The target is a secreted protein from Streptosporangiales.

Target sequence: MTRSLAGMLLAATVATGVLVGTPTAASASEASTTSRPHLLDYKIYFGKCEDTCRIKVRIKNVSRKRLYDVSLNARLWVNGKKVGACYDYVGSIRPKGVRWAGCTVRSAKLAQLWTRYLDGEIDFNTRTKTNVHYEWYS

Starting minibinder sequence: VKRKSVSQEFSSESVVEDTIISKLSDLPDNDFEILLEYFDEDNAEIIRKARKSGNKSLLKKLSKDTKKRILKVIRMLEEQ

Every structure and binding effect described here is computed, not measured.

## Variant 1: p.Val6Ile + p.Ser22Ile

The binder with p.Val6Ile + p.Ser22Ile is predicted to bind the target more avidly than the starting design, our first reference. Position 6 lies in the binder's first strand, where isoleucine, like valine, pairs its backbone with target Tyr134 and rests against Tyr134 and Trp136. In the binder's first helix, Ser22 only grazes target Lys48, whereas Ile22 packs against Gly47 and Lys48.

The added nonpolar contact may explain the gain, although the mutations are not tested separately. Both are carried forward in the new reference.

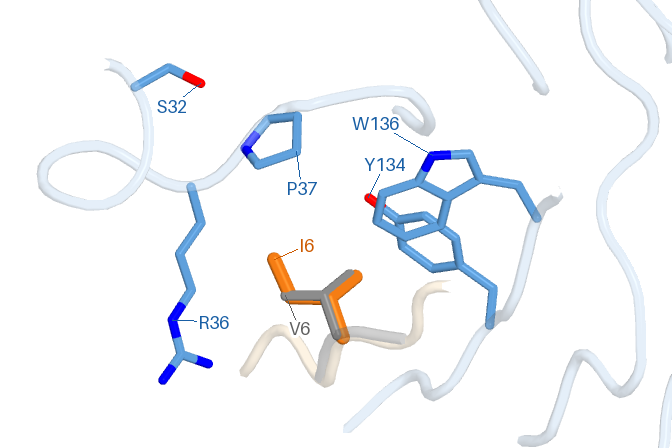
The site of p.Val6Ile, with the old side chain in gray, the new one in orange, and target residues including Tyr134 and Trp136 in blue. These views use one predicted model apiece and draw its polar contacts as dashes; the text goes by what most predictions agree on, which may be fewer bonds.

## Variant 2: p.Val1Ile

With p.Val1Ile, predicted binding is about on par with the reference. Either side chain at the binder's N-terminus lies against target Tyr137, so the extra carbon appears to add little. The mutation is not kept.

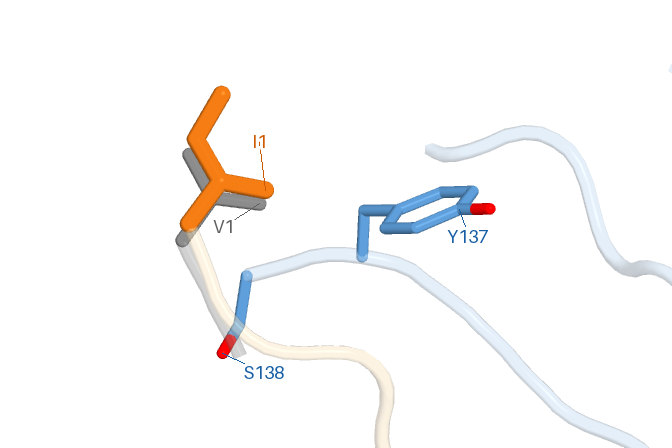
Binder p.Val1Ile beside target Tyr137 and Ser138.

## Variant 3: p.Lys4Glu + p.Ile6Val

Should the binder carry p.Lys4Glu + p.Ile6Val, its affinity is expected to hold roughly steady. In the binder strand, Glu4 retains lysine's backbone pairing with target Trp136 and its packing against Trp136 and Ser138, adding a hydrogen bond to Ser138. Binder Val6 has the same partners as Ile6. Backbone pairing needs no particular charge, which may be why the reversal is tolerated. The reference stands.

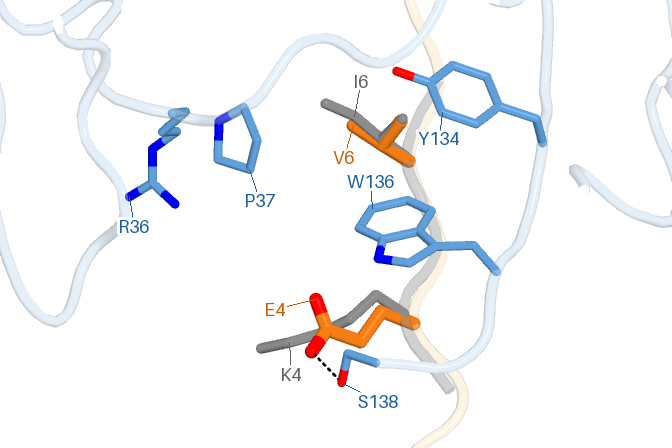
Binder p.Lys4Glu + p.Ile6Val near target Tyr134, Trp136 and Ser138.

## Variant 4: p.Thr19Ala

The prediction for p.Thr19Ala reads: probably a much worse binder. In the reference, Thr19 of the binder's first helix hydrogen-bonds to the backbone of target Cys49 and touches Glu50. Alanine has no hydroxyl to make that bond, suggesting that a polar anchor is lost. The variant cannot be placed reliably on the target, so this remains an inference. Thr19 stays.

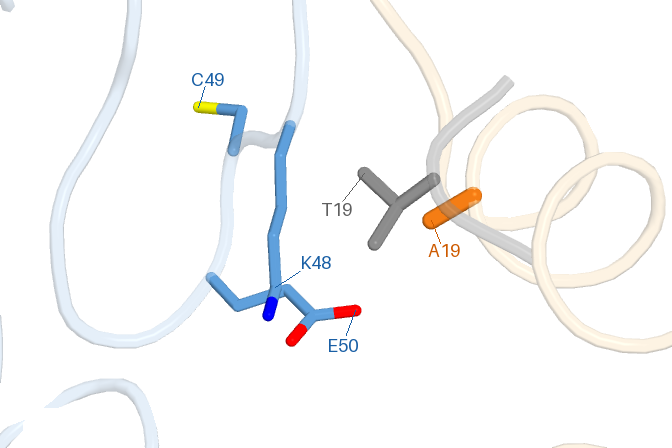
The site of p.Thr19Ala, with target Lys48, Cys49 and Glu50.

## Variant 5: p.Lys4Ile + p.Gln8Glu

The computed effect of p.Lys4Ile + p.Gln8Glu, judged against the reference, is about neutral. Binder Ile4 preserves the contacts with target Trp136 and Ser138. Further along the strand, Glu8 has nearly glutamine's shape and likewise pairs with target Val132 and hydrogen-bonds to Tyr134. Each replacement seems to do its predecessor's job, and neither is kept.

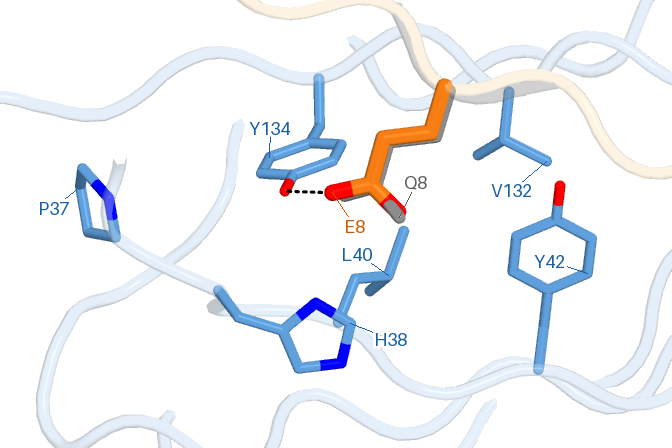
Binder p.Gln8Glu among target Leu40, Tyr42, Val132 and Tyr134.

## Variant 6: p.Lys2Ser + p.Ile6Val

For p.Lys2Ser + p.Ile6Val, predicted binding moves in no clear direction. Binder residue 2 meets target Ser138 through its backbone, which serine supplies just as lysine does. Binder Val6 again keeps the contacts with target Tyr134 and Trp136. The reference is unchanged.

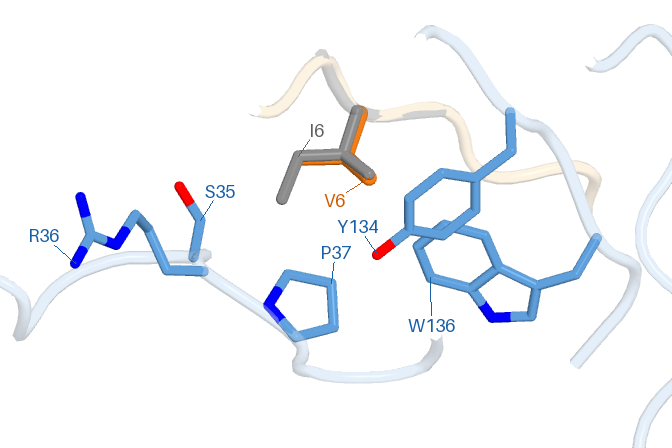
Binder p.Ile6Val with target Pro37, Tyr134 and Trp136.

## Variant 7: p.Arg3His + p.Lys72His

The binder with p.Arg3His + p.Lys72His is predicted to bind far less avidly than the reference. Arg3 in the binder strand forms salt bridges with target Asp69 and Glu135, hydrogen-bonds to Tyr137 and lies against Tyr68. Lys72, in the binder's fifth helix, rests on target Leu118 and hydrogen-bonds to its backbone.

Histidine is shorter and mostly uncharged at neutral pH, so it could fall short at either site. No dependable model of the complex emerges, and the loss cannot be assigned to one mutation. Both are dropped.

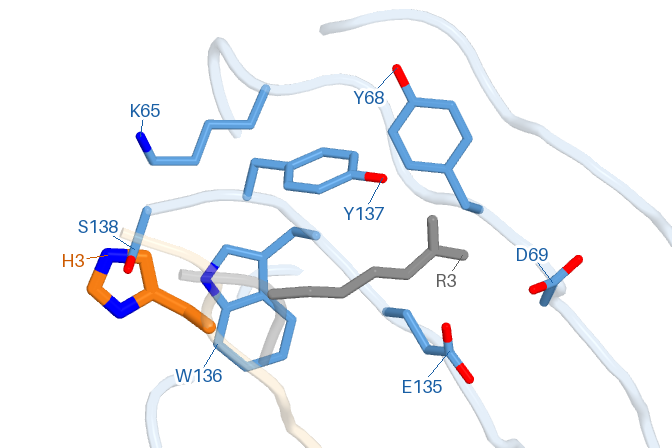
Binder p.Arg3His, laid onto the reference pose, near target Tyr68, Asp69, Glu135 and Tyr137.

## Variant 8: p.Ser14Phe + p.Lys68Phe

With p.Ser14Phe + p.Lys68Phe, the prediction is a poorer binder than the reference. Ser14 in the binder strand touches target Phe46 and hydrogen-bonds to Thr126. Phe14 gives up the hydroxyl but pairs with the Thr126 backbone and extends its packing to target Cys49 and Cys53. In the fifth helix, Phe68 keeps lysine's contacts with target Tyr117 and Leu118 and adds Gly120.

More contact does not guarantee better predicted binding. The rings may disturb the fit nearby, since binder Phe10 loses a hydrogen bond to target Tyr42, but the cause is unresolved. Neither mutation is kept.

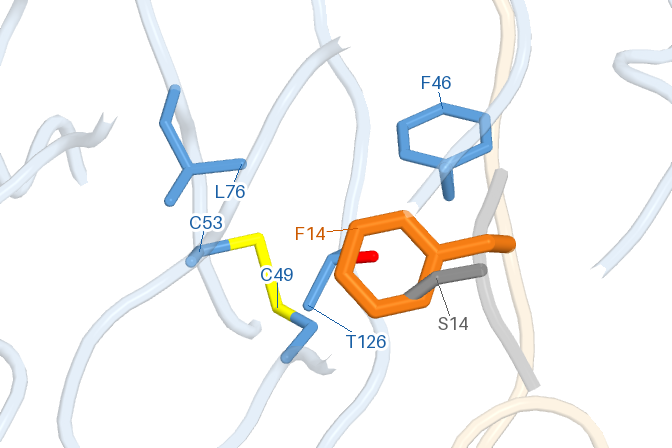
Binder p.Ser14Phe among target Phe46, Cys49, Cys53 and Thr126.

## Variant 9: p.Ser11Gln + p.Lys23Arg

Should the binder carry p.Ser11Gln + p.Lys23Arg, its modelled affinity stays about level. Strand residue Ser11 only skims the target, while Gln11 reaches target Lys129. In the first helix, Arg23 inherits lysine's mixed surroundings: a salt bridge to target Glu50 and a nearby like charge on target Lys48. That unchanged compromise is consistent with the result, and the reference stands.

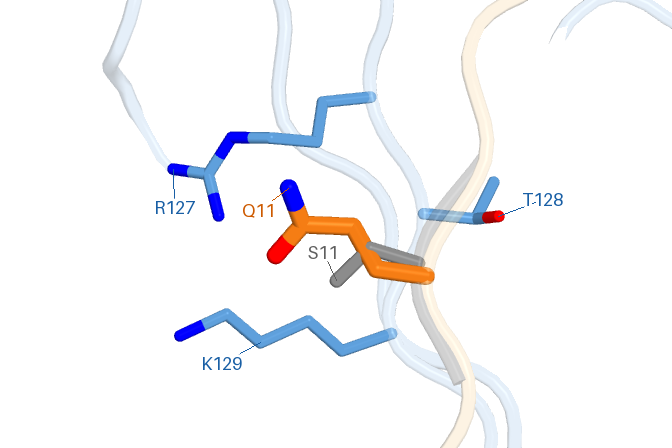
Binder p.Ser11Gln beside target Arg127, Thr128 and Lys129.

## Variant 10: p.Lys2His

The prediction for p.Lys2His reads: probably a neutral change. Histidine maintains the backbone pairing with target Ser138, as serine does, suggesting that this side chain matters little. Binder Lys2 stays.

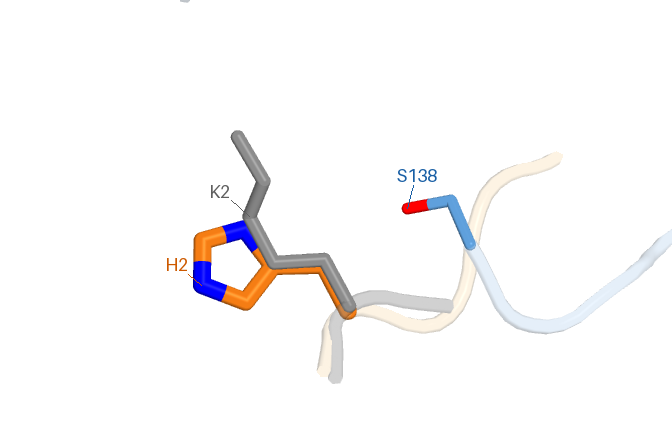
Binder p.Lys2His next to target Ser138.

## Variant 11: p.Ile6Val + p.Ser7Asp

Judged against the reference, the predicted effect of p.Ile6Val + p.Ser7Asp is essentially neutral. Asp7 in the binder strand retains serine's hydrogen bond to target His133 and adds packing against Asn131 and His133. Binder Val6 keeps its partners and also touches target Pro37. Neither mutation is kept.

Restoring valine has now been neutral alongside several different mutations, which points indirectly to binder Ile22 as the source of the first gain.

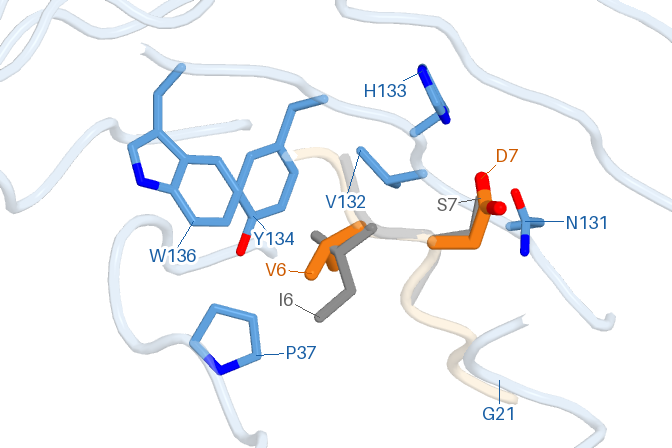
Binder p.Ile6Val + p.Ser7Asp with target Pro37, Asn131, His133, Tyr134 and Trp136.

## Variant 12: p.Lys4Gly

For p.Lys4Gly, predicted binding moves sharply upward. Glycine gives up lysine's packing against target Trp136 and Ser138, and the pose shifts. Binder residue 4 now pairs with target Tyr134 instead of Trp136, while binder Lys2 moves its pairing from Ser138 to Trp136: the strand slides by two residues. Binder Arg3 gains contact with target His133 but loses Tyr68 and the Asp69 salt bridge.

Glycine's small size and backbone freedom may let the strand settle more comfortably, though the contacts alone do not explain so large a gain. This variant becomes the reference.

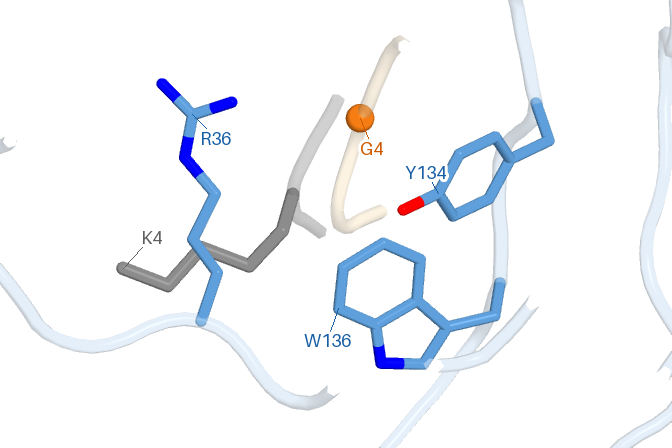
Binder p.Lys4Gly, with the old binder laid onto the new pose, near target Arg36, Tyr134 and Trp136.

## Variant 13: p.Lys2His + p.Ser7Thr

The binder with p.Lys2His + p.Ser7Thr is expected to bind about as avidly as the new reference. His2 preserves the pairing with target Trp136 and adds a hydrogen bond to Ser138. Thr7, which shares serine's hydroxyl, keeps the bond to target Asn131 and also touches Lys129. These additions seem to count for little, and neither mutation is kept.

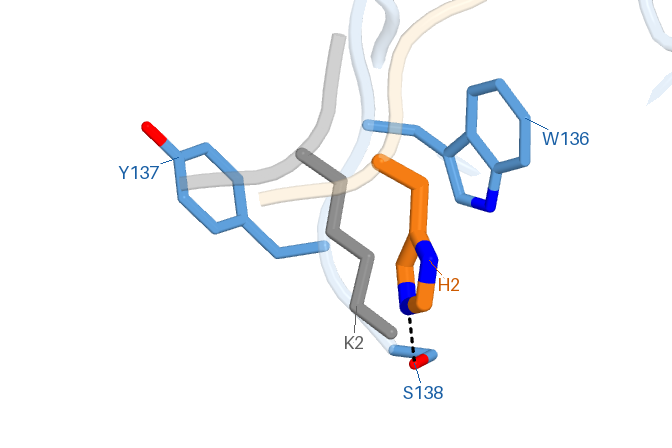
Binder p.Lys2His beside target Trp136, Tyr137 and Ser138.

## Variant 14: p.Phe10Lys + p.Lys68Ile

With p.Phe10Lys + p.Lys68Ile, the prediction is a better binder than the reference. Strand residue Phe10 lies against target Ile44 and Phe46 and pairs with Thr128. Lys10 instead forms a salt bridge with target Asp41, packs against and hydrogen-bonds to Tyr42, and pairs with Thr130, as in the starting strand register.

In the fifth helix, Lys68 touches target Tyr117 and Gly120, whereas Ile68 sits against Tyr117 and Leu118. Binder Lys64 also gains contact with target Tyr117 and a hydrogen bond to the Ile122 backbone. A positive charge facing an acid and a hydrocarbon facing a nonpolar patch are both plausible benefits, but their shares cannot be separated. Both mutations enter the reference.

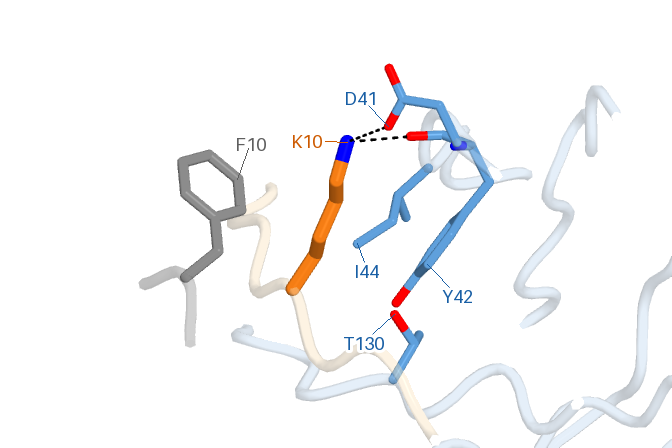
Binder p.Phe10Lys, with the old binder laid onto the new pose, among target Asp41, Tyr42, Ile44 and Thr130.

## Variant 15: p.Gln8Arg

Should the binder carry p.Gln8Arg, its predicted affinity is little changed. Arg8 keeps a backbone hydrogen bond to target Tyr42 but loses glutamine's bond to Leu40 and its pairing with Val132. Gains elsewhere may compensate, including a salt bridge from binder Lys2 to target Asp69. Gln8 stays.

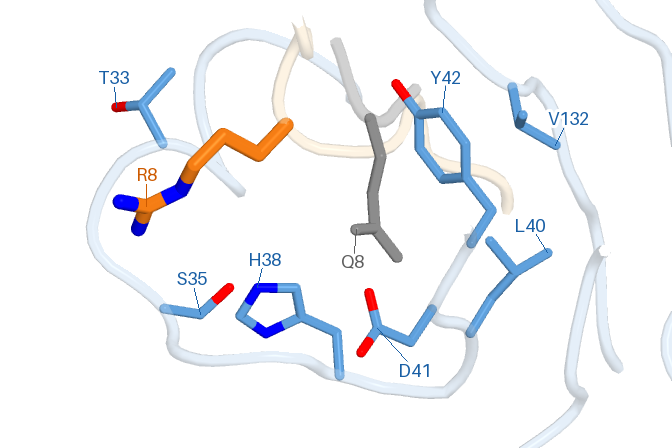
Binder p.Gln8Arg near target Leu40, Asp41, Tyr42 and Val132.

## Variant 16: p.Lys64Met + p.Ile68Pro

The computed effect of p.Lys64Met + p.Ile68Pro, judged against the reference, is a large reduction in binding. Binder Lys64 forms a salt bridge with target Asp123, hydrogen-bonds to the Ile122 backbone and leans on Tyr117. Uncharged Met64 merely brushes Asp123. Binder Pro68 still touches target Tyr117 and Leu118, but proline lacks a backbone amide hydrogen and may strain the fifth helix. Either mutation or both could be responsible, and neither is kept.

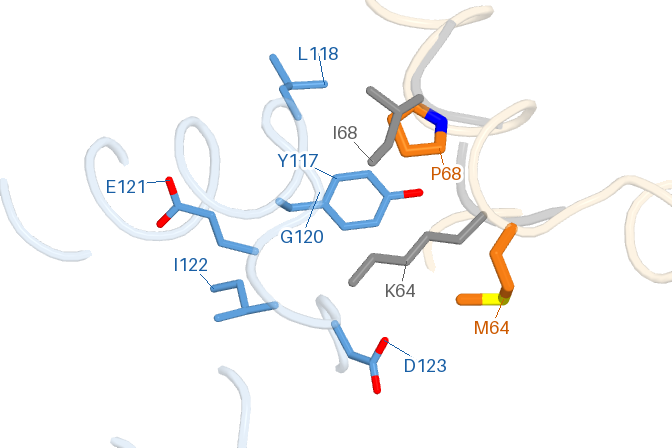
Binder p.Lys64Met + p.Ile68Pro with target Tyr117, Leu118, Ile122 and Asp123.

## The resulting design

The best design overall is variant 14, which carries p.Lys4Gly + p.Val6Ile + p.Phe10Lys + p.Ser22Ile + p.Lys68Ile. It is predicted to bind far better than the start, and its interface is modelled with confidence.

Final sequence: VKRGSISQEKSSESVVEDTIIIKLSDLPDNDFEILLEYFDEDNAEIIRKARKSGNKSLLKKLSKDTKIRILKVIRMLEEQ

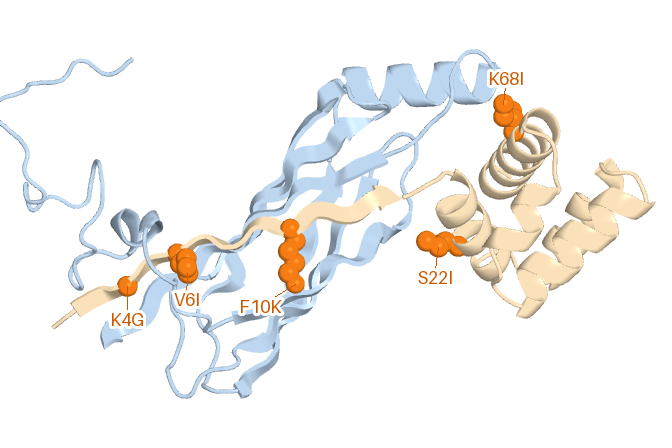
The whole final complex, with the target in pale blue, the binder in pale orange, and side chains that differ from the start as orange spheres.

## What this target wants

The predictions favor a binder strand, spanning positions 2 to 14, that pairs its backbone with the target from Ser138 to Thr126. Binder positions 1, 2, 6, 7, 8 and 11 tolerate the substitutions tried. Position 4 favors glycine over lysine, while glutamate and isoleucine bring no gain in the pairs tested. In the final model Gly4 pairs with target Trp136 again, so the slid register does not appear essential.

The favored design has positive side chains facing acids: binder Arg3, Lys10 and Lys64 meet target Glu135, Asp41 and Asp123, respectively, and lysine or arginine at binder position 23 meets target Glu50. Binder Thr19 offers a hydroxyl to the target Cys49 backbone. Aliphatic side chains supply packing, with binder Ile22 against target Gly47 and Lys48, and binder Ile68 and Leu71 on the target patch of Trp114, Tyr117 and Leu118.

The predictions argue against alanine at binder position 19. They also disfavor, on evidence from pairs only, histidines at 3 and 72, phenylalanines at 14 and 68, and methionine at 64 with proline at 68.